# Fitting a nanobody to the sheet and helix of Glutaredoxin 3

This site on Glutaredoxin 3 posed a problem of mixed chemistry. Nonpolar side chains from a β-sheet and a neighbouring helix lay among charged residues and exposed backbone groups. A binder had to cover the greasy surface while leaving the polar atoms either in water or paired with a partner.

All structures here were predicted, and each statement about binding rests on a score computed for the modelled interface, not on a measurement.

Target sequence: MSWVMMTKPGCNYCTKAKALLKSNNISFSVSDHDTPEKVQRFKDAGYTTFPQIFHDGVRIGGFDDLEQYLEV

Starting nanobody: DVQLVESGGGLVQAGGSLRLSCAASGFTDENATLYWGRQAPGKGREWVSFIILVGDIVAYASSVKGRFTISRDNAKNTLYLQMNNLKPEDTALYYCAKLEPRGGRYSLSWGQGTQVTVSS

The predicted pose of the binder on its target:
């Protein structure tokens, strides 16, 4: 199983999403979008908000979607 | 119509290396995830490695981490898997797959696969 989170500097919902994954004992990788080029690629792919969370390469969505996904 | 064609499989002794290729015949969306998966005899499919194209984020299954390397060549529209220090338990049909968003859902495409056999 592999969890990946796309983040940006200063992102409050990214902090919340990290805490939620940690509280569920889920290890994850972070891809921080800390340059204008990275942010532009993110936007060009059709994403508008951070975080974006992936499980085994499948996009779950943002923080609210993560809460729903883990509601078991 | 996207077709995925794997190549580079074969018979190799344990400790050896192989490089797999996956050629895509169509456009690949930047919001896609590309996978290398495998299926051993009598077992289900498992992903081995993937790349999330936005951000070029790579991941590996724990059984192959440190031995396998995923990469792609955008100019050739080709996905690669470099497999080093191969073990008999790596014996499987290896396939590539593409997962793309489609109208609020996902479309999954995969190839026929290429056989990798690792002898002791």
């Amino acid at each position: 199983m592999s969890w990946v989170m796309m983040t940006k500097p200063g992102c409050n919902y990214c902090t919340k999403a990290k805490a939620l994954l940690k509280s569920n004992n889920i290890s994850f990788s972070v891809s921080d979008h800390d340059t204008p080029e990275k942010v532009q690629r993110f936007k060009d792919a059709g994403y508008t908000t951070f975080p974006q969370i992936f499980h085994d390469g499948v996009r779950i969505g943002g923080f609210d979607d993560l809460e729903q996904y883990l509601e078991v | 119509d996207v077709q995925l064609v794997e190549s580079g499989g074969g018979l190799v002794q344990a400790g050896g290396s192989l490089r797999l290729s996956c050629a895509a015949s169509g456009f690949t969306d930047e919001n896609a995830t590309l996978y290398w998966g495998r299926q051993a005899p009598g077992k289900g499919r498992e992903w081995v490695s993937f790349i999330i194209l936005v951000g070029d984020i790579v991941a590996y299954a724990s059984s192959v981490k440190g031995r396998f390397t995923i990469s792609r060549d955008n100019a050739k529209n080709t996905l690669y898997l470099q497999m080093n220090n191969l073990k008999p338990e790596d014996t499987a049909l290896y396939y590539c797959a593409k997962l793309e968003p489609r109208g609020g859902r996902y479309s999954l495409s995969w190839g026929q696969g290429t056989q990798v056999t690792v002898s002791s």

Residues are numbered sequentially along each chain, not by an antibody scheme. In the starting model, the nanobody's CDR2 lay across the target's sheet and reached the helix, CDR1 met target R41, D56 and G57, and CDR3 touched target V58 and R59. Each mutant was made from the parent sequence, meaning the best design up to that point, and compared with it. All changes were in the binder.

1. F50H+I57N replaced a phenylalanine that rested against target S2, D56 and G57 and an isoleucine that covered target V4, M6 and S31. The mutant was expected to be a much weaker binder than the parent sequence. No reliable binding arrangement emerged. Making both side chains more polar probably undermined nonpolar packing, although their separate effects could not be told apart.

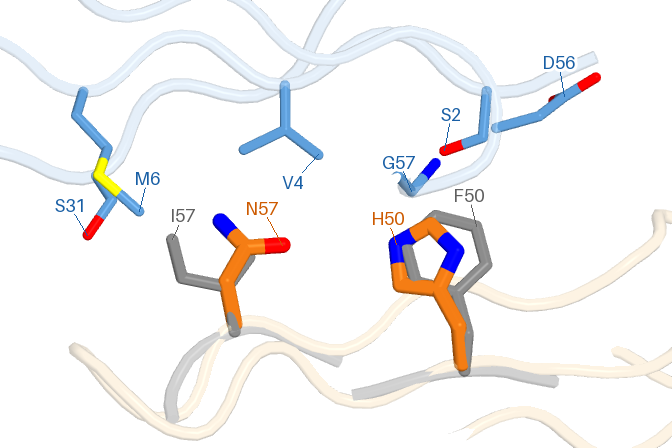
F50H+I57N is laid onto the parent pose near target S2, V4, M6, S31, D56 and G57, with old side chains gray, new ones orange and target residues blue. These views use one predicted model apiece and draw its polar contacts as dashes; the description keeps to bonds found in a majority of the models.

2. T33H+F50N altered the same phenylalanine along with a threonine that sat against target G57 and hydrogen-bonded to its backbone. Together, the changes were predicted to diminish binding sharply, and the complex could not be modelled with confidence. Histidine may have been too bulky for the close approach to G57, or asparagine a poor substitute for an aromatic face.

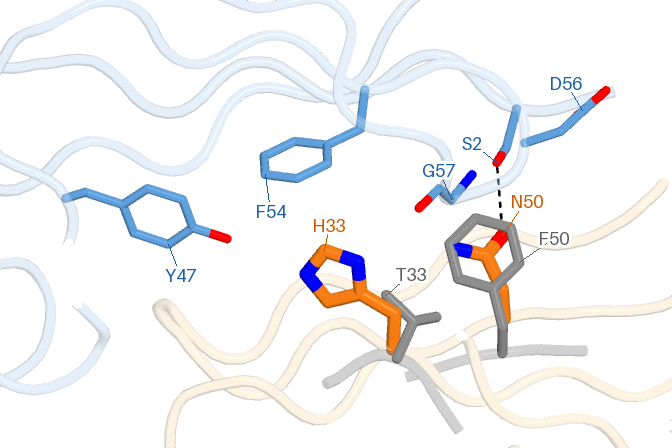
T33H+F50N is shown with target S2, Y47, F54, D56 and G57.

3. G55E put an acidic side chain on a CDR2 glycine that only grazed target R41. By the score, this mutant was far inferior. Its placement was uncertain, so there was no evidence of a salt bridge to the nearby arginine. Glutamate may have been too long or too costly to bury.

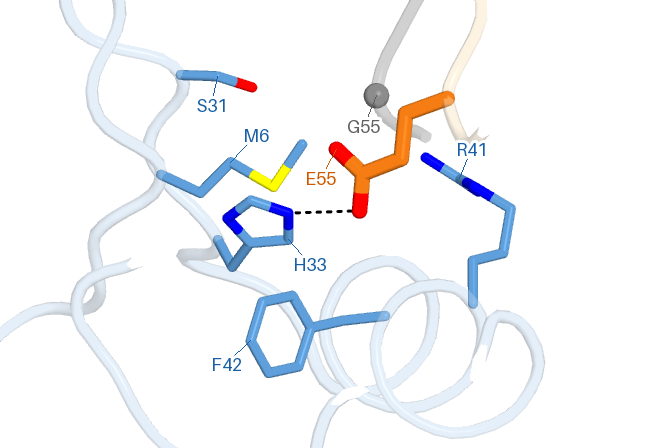
G55E is shown with target M6, S31, H33, R41 and F42.

4. E30I exchanged the CDR1 glutamate that formed a salt bridge with target R41 for a nonpolar, β-branched residue. The change was predicted to diminish binding. No dependable pose was available to inspect, but isoleucine apparently offered too little in return for the lost charge pair.

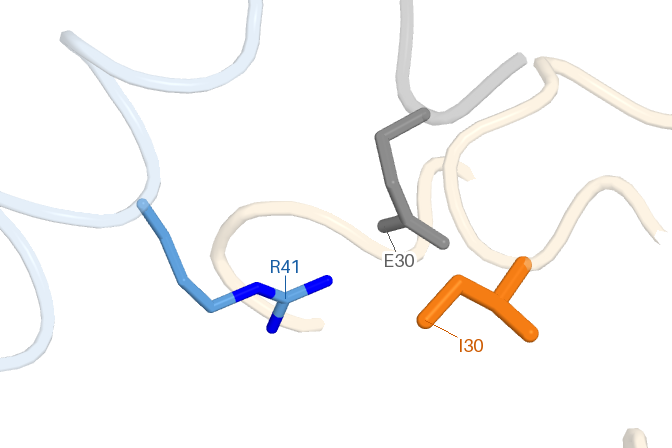
E30I is overlaid on the parent pose beside target R41.

5. Y106P replaced a CDR3 tyrosine that leaned on target V58 and hydrogen-bonded to the backbone of target R59. A much weaker binder was expected, and the prediction did not settle on a trustworthy complex. Proline lacks tyrosine's reach and hydrogen-bond donors and also restricts the backbone, so both the contacts and the loop shape may have suffered.

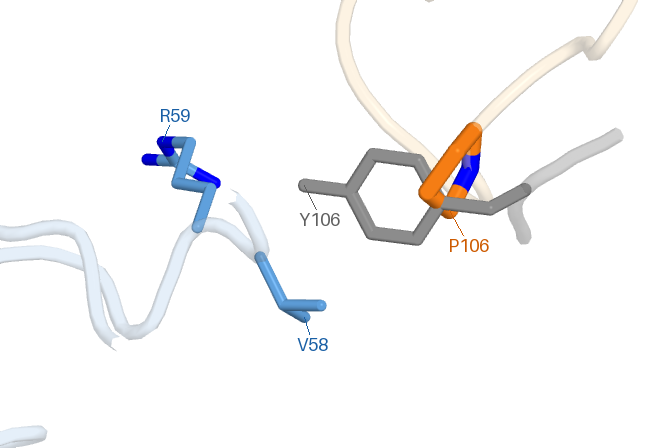
Y106P is shown beside target V58 and R59.

6. I52N+G55W changed an isoleucine nestled against target V4, F54 and G57, together with the glycine near target R41. This pair was far inferior by the score and gave no convincing pose. A polar amide on the hydrophobic patch and a large indole in place of glycine were both plausible causes.

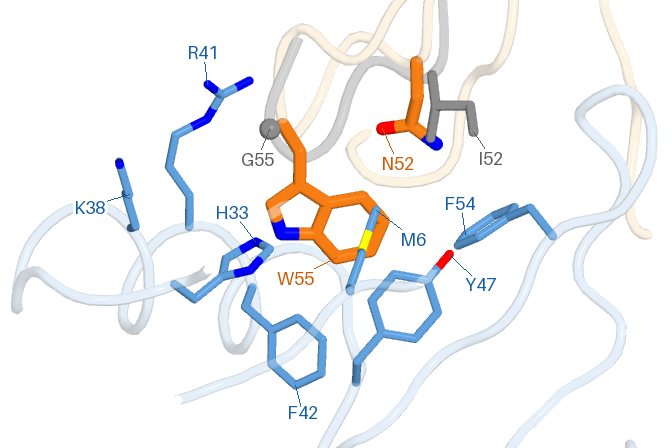
I52N+G55W is laid onto the parent pose among target M6, H33, R41, F42, Y47 and F54.

7. E30G+P101R removed the glutamate paired with target R41 and replaced a CDR3 proline that had no lasting contact with the target. The mutant was expected to be a weaker binder. Binder G30 only brushed target A45, while binder R101 came close to target R59, another positive charge. Binder L53 lost its backbone hydrogen bond to target R41, and binder R72 no longer lay near that arginine. The lost bonds and new repulsion probably outweighed any relief at R72.

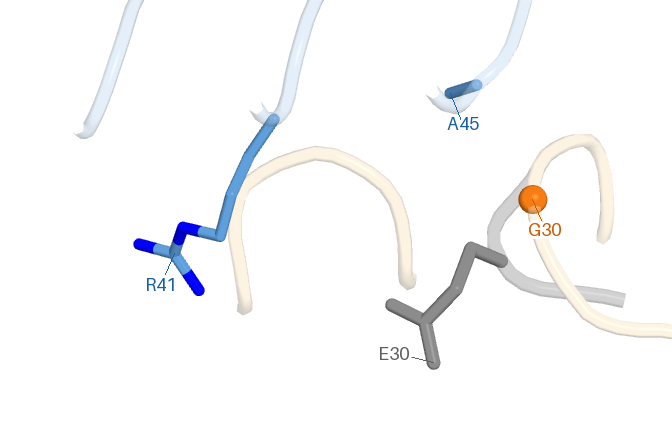
E30G is shown with target R41 and A45.

8. V54I added a single methylene group to a CDR2 valine fitted against target M6, A45 and Y47. It was predicted to diminish binding greatly, and the nanobody could no longer be placed reliably. Since the chemistry had hardly changed, the likeliest explanation was a space too tight for isoleucine.

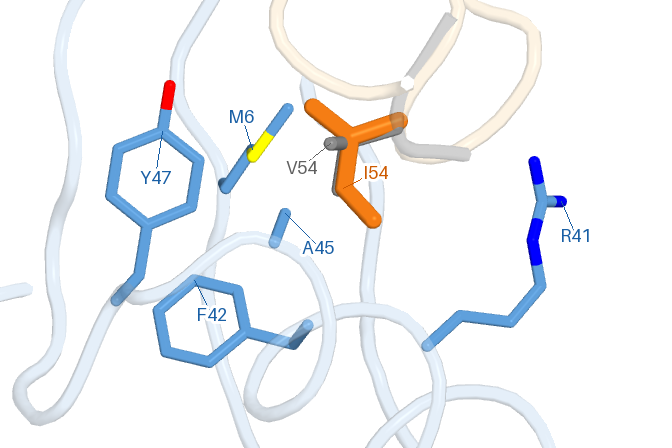
V54I is shown among target M6, R41, F42, A45 and Y47.

9. G55Q gave the glycine at the edge of target R41 a long, neutral, polar side chain. The result was far inferior by the score, with no well-defined complex. Because glutamine fared like glutamate, negative charge alone seemed an unlikely explanation, and their shared length or polarity a better one.

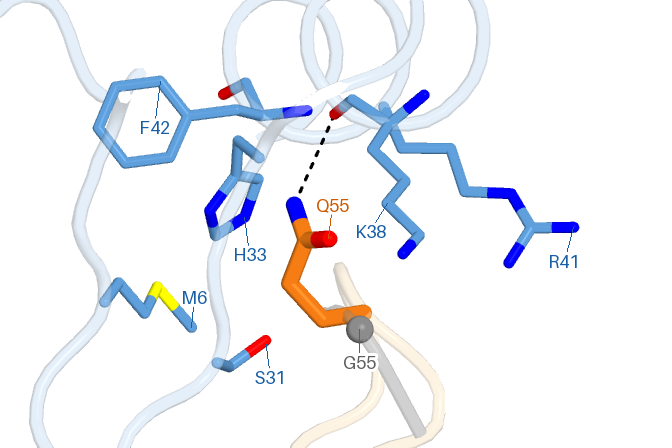
G55Q is shown with target M6, S31, H33, K38, R41 and F42.

10. G55A added a methyl group to the same glycine, which had scarcely met target R41. This change was predicted to boost binding, and the mutant became the parent sequence. Binder A55 packed against target M6 and made a backbone hydrogen bond to target S31, while binder N31 gained a hydrogen bond to target Y47. Binder D56 lost its salt bridge to target R41, binder I57 left target M6, and binder R72 was no longer close to the like charge of R41. A methyl group was probably enough to reach the sheet without the crowding that longer side chains would cause.

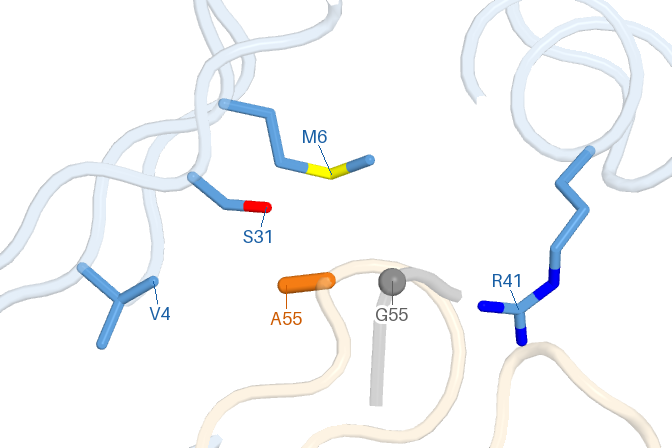
G55A is shown with target V4, M6, S31 and R41.

11. E30L+P101W replaced the salt-bridge partner of target R41 and the CDR3 proline that stood clear of the target. The mutant was expected to be a stronger binder, and both changes were carried forward. Binder L30 lay against target R41 and A45, while binder N31 gave up its packing on A45. Binder W101 hydrogen-bonded to target Y47 and rested on target F54 and R59. Arginine has a hydrocarbon stem that can accept nonpolar contact, and leucine may have suited it better than isoleucine had. Alternatively, the tryptophan's new contacts may have paid for a loss at position 30.

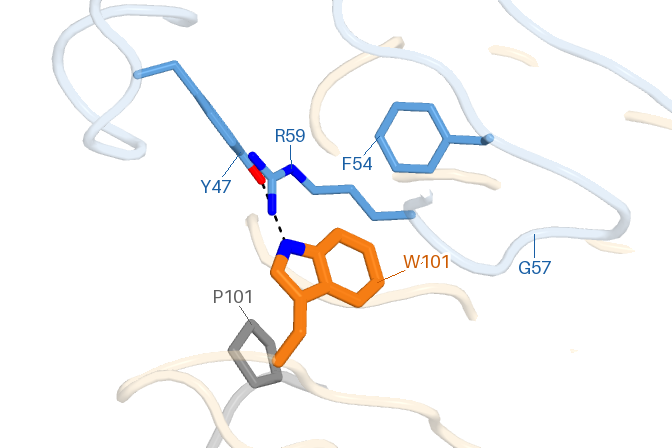
P101W is shown with target Y47, F54, G57 and R59.

12. W101I swapped that tryptophan, with its hydrogen bond to target Y47 and packing on target F54 and R59, for a smaller aliphatic residue. The mutant was inferior by the score, so W101 stayed. Isoleucine made no consistent contact with the target. This suggested that the indole's reach, flat face or hydrogen-bond donor mattered beyond simple hydrophobicity.

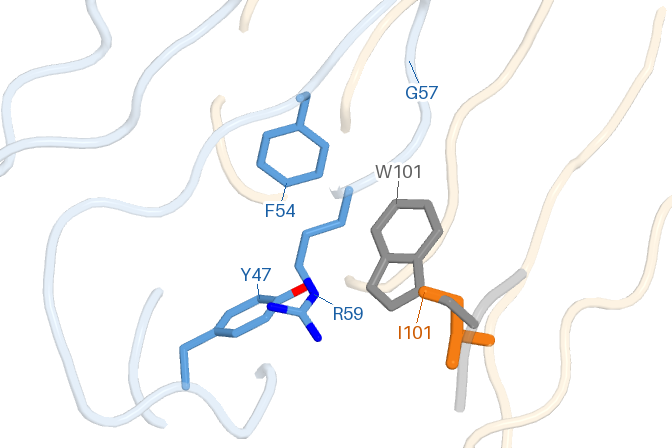
W101I is shown with target Y47, F54, G57 and R59.

13. Y35H+I57V shortened a tyrosine that hydrogen-bonded to the backbone of target D56 and an isoleucine that touched target V4 and S31. The pair was predicted to diminish binding severely. Binder H35 touched target G57 without making the old bond, and binder V57 reached only target V4. Binder N31 lost its hydrogen bonds to target Y47 and the A45 backbone, along with its packing on Y47. New packing of binder W101 on target Y47 and binder Y106 on target R59 evidently did not compensate. The shorter side chains may have shifted how the nanobody sat.

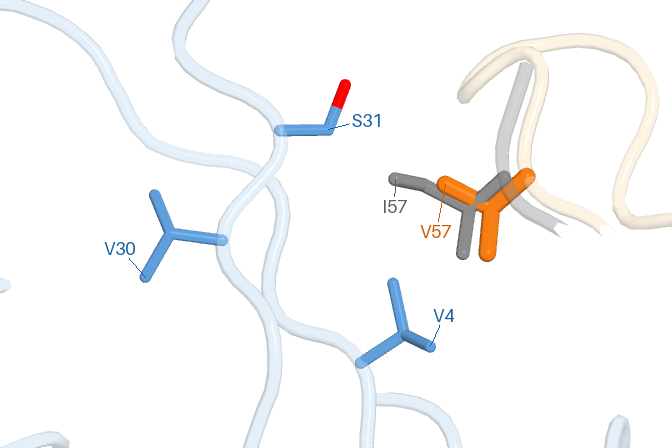
I57V is shown beside target V4, V30 and S31.

14. N31V replaced the CDR1 asparagine that lay against target Y47 and hydrogen-bonded to it and to the backbone of target A45. A weaker binder was expected. Valine simply packed on A45. Its side chain cannot form hydrogen bonds, and its branched shape may also have fitted this spot less well.

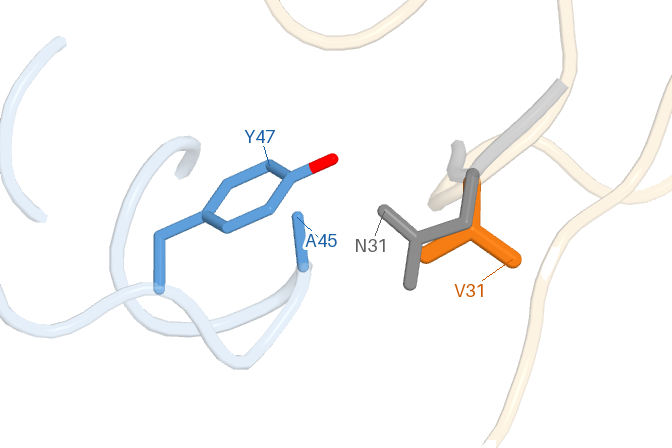
N31V is shown beside target A45 and Y47.

15. N31S+T33N changed that same asparagine, the partner of target A45 and Y47, and the threonine that packed and hydrogen-bonded at target G57. By the score, the mutant was far inferior to the parent sequence, and its binding geometry was unresolved. Both replacements could still form hydrogen bonds, which suggested that length and shape mattered at one or both positions.

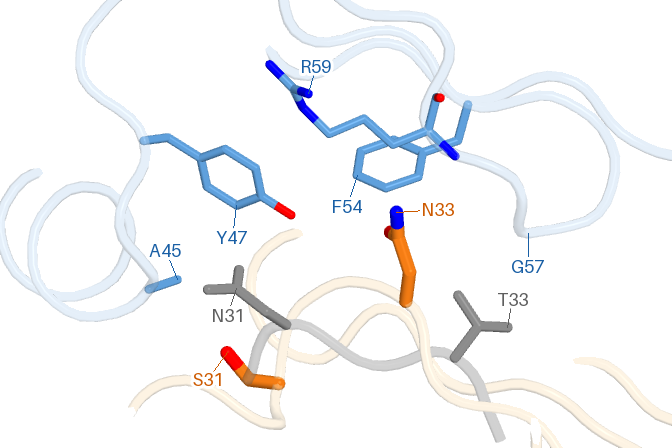
N31S+T33N is shown with target A45, Y47, F54, G57 and R59.

16. T28I+D29P altered neighbouring CDR1 residues, neither of which was in regular contact with the target. The mutant was superior by the score and became the parent sequence. The new residues also stayed off the target, but contacts moved elsewhere. Binder L30 gained packing on target D44, binder N31 on target A45, and binder V54 on target R41. Meanwhile, N31 lost its hydrogen bonds to target A45 and Y47, and V54 lost touch with Y47. These exchanges did not clearly explain the gain, though proline may have helped hold the loop in a useful shape.

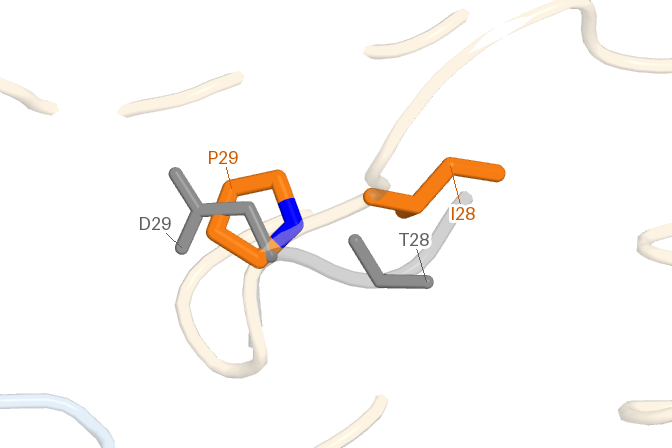
T28I+D29P is shown with no target residue near enough to be drawn.

17. F50P+A55V replaced the phenylalanine covering target S2, D56 and G57 and the alanine that touched target M6 and hydrogen-bonded through the backbone to target S31. The mutant was expected to be a much weaker binder and was not kept. Binder P50 hardly reached target D56, and binder W47 lost its hold on target S2 and D56. Binder V55 packed on target M6 and S31 without the hydrogen bond, binder I57 left S31, and binder D56 regained its salt bridge to target R41. Lost aromatic packing, a strand distorted by proline or crowding by valine could each have contributed.

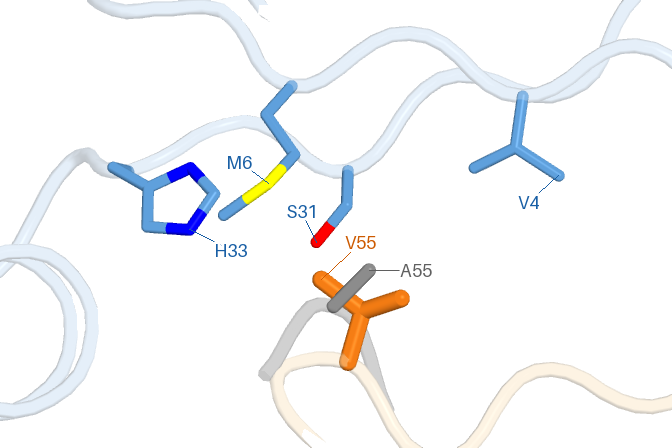
A55V is shown with target V4, M6, S31 and H33.

The best design overall was mutant 16, which carried T28I+D29P+E30L+G55A+P101W. It was expected to be a much stronger binder than the starting nanobody, and its interface was predicted with confidence.

Final nanobody: DVQLVESGGGLVQAGGSLRLSCAASGFIPLNATLYWGRQAPGKGREWVSFIILVADIVAYASSVKGRFTISRDNAKNTLYLQMNNLKPEDTALYYCAKLEWRGGRYSLSWGQGTQVTVSS

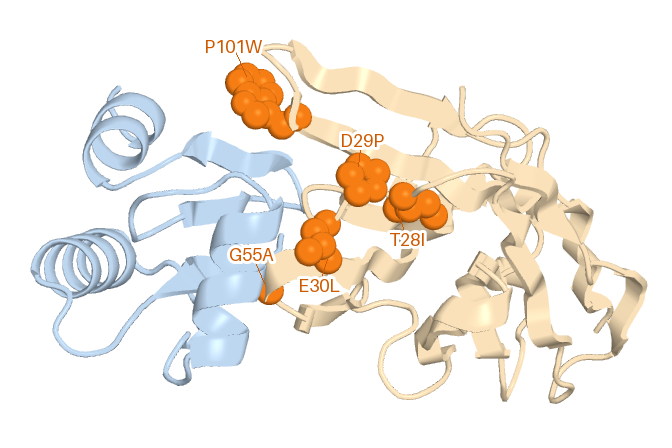
The whole final complex is shown with the target pale blue, the binder pale orange and the side chains that differ from the start as orange spheres.

Taken together, the predictions favored a closely fitted, nonpolar CDR2. Binder I52 and I57 covered the sheet around target V4, while V54 and A55 met target M6. The clearest evidence concerned size: valine was much preferred to isoleucine at position 54, and alanine outscored glycine, glutamate and glutamine at position 55.

Around that core, the favored designs kept aromatic W47 and F50 against target S2 and D56, and L99 and Y106 against target V58. Binder T33, Y35 and Y106 supplied hydrogen bonds to the target's backbone. Near the helix, asparagine was preferred to valine at binder position 31, and leucine served at position 30, although it arrived only alongside W101. That tryptophan outscored isoleucine, even though it was not among the final model's steady contacts. Binder I28 and P29 were favored as a pair without touching the target.

The predictions argued against long side chains at binder position 55, extra bulk at 54 and proline at 106. Less directly, because the changes came in pairs, they also disfavored polar residues at 50, 52 and 57, proline at 50, replacing T33 or Y35, and placing a positive charge beside target R59.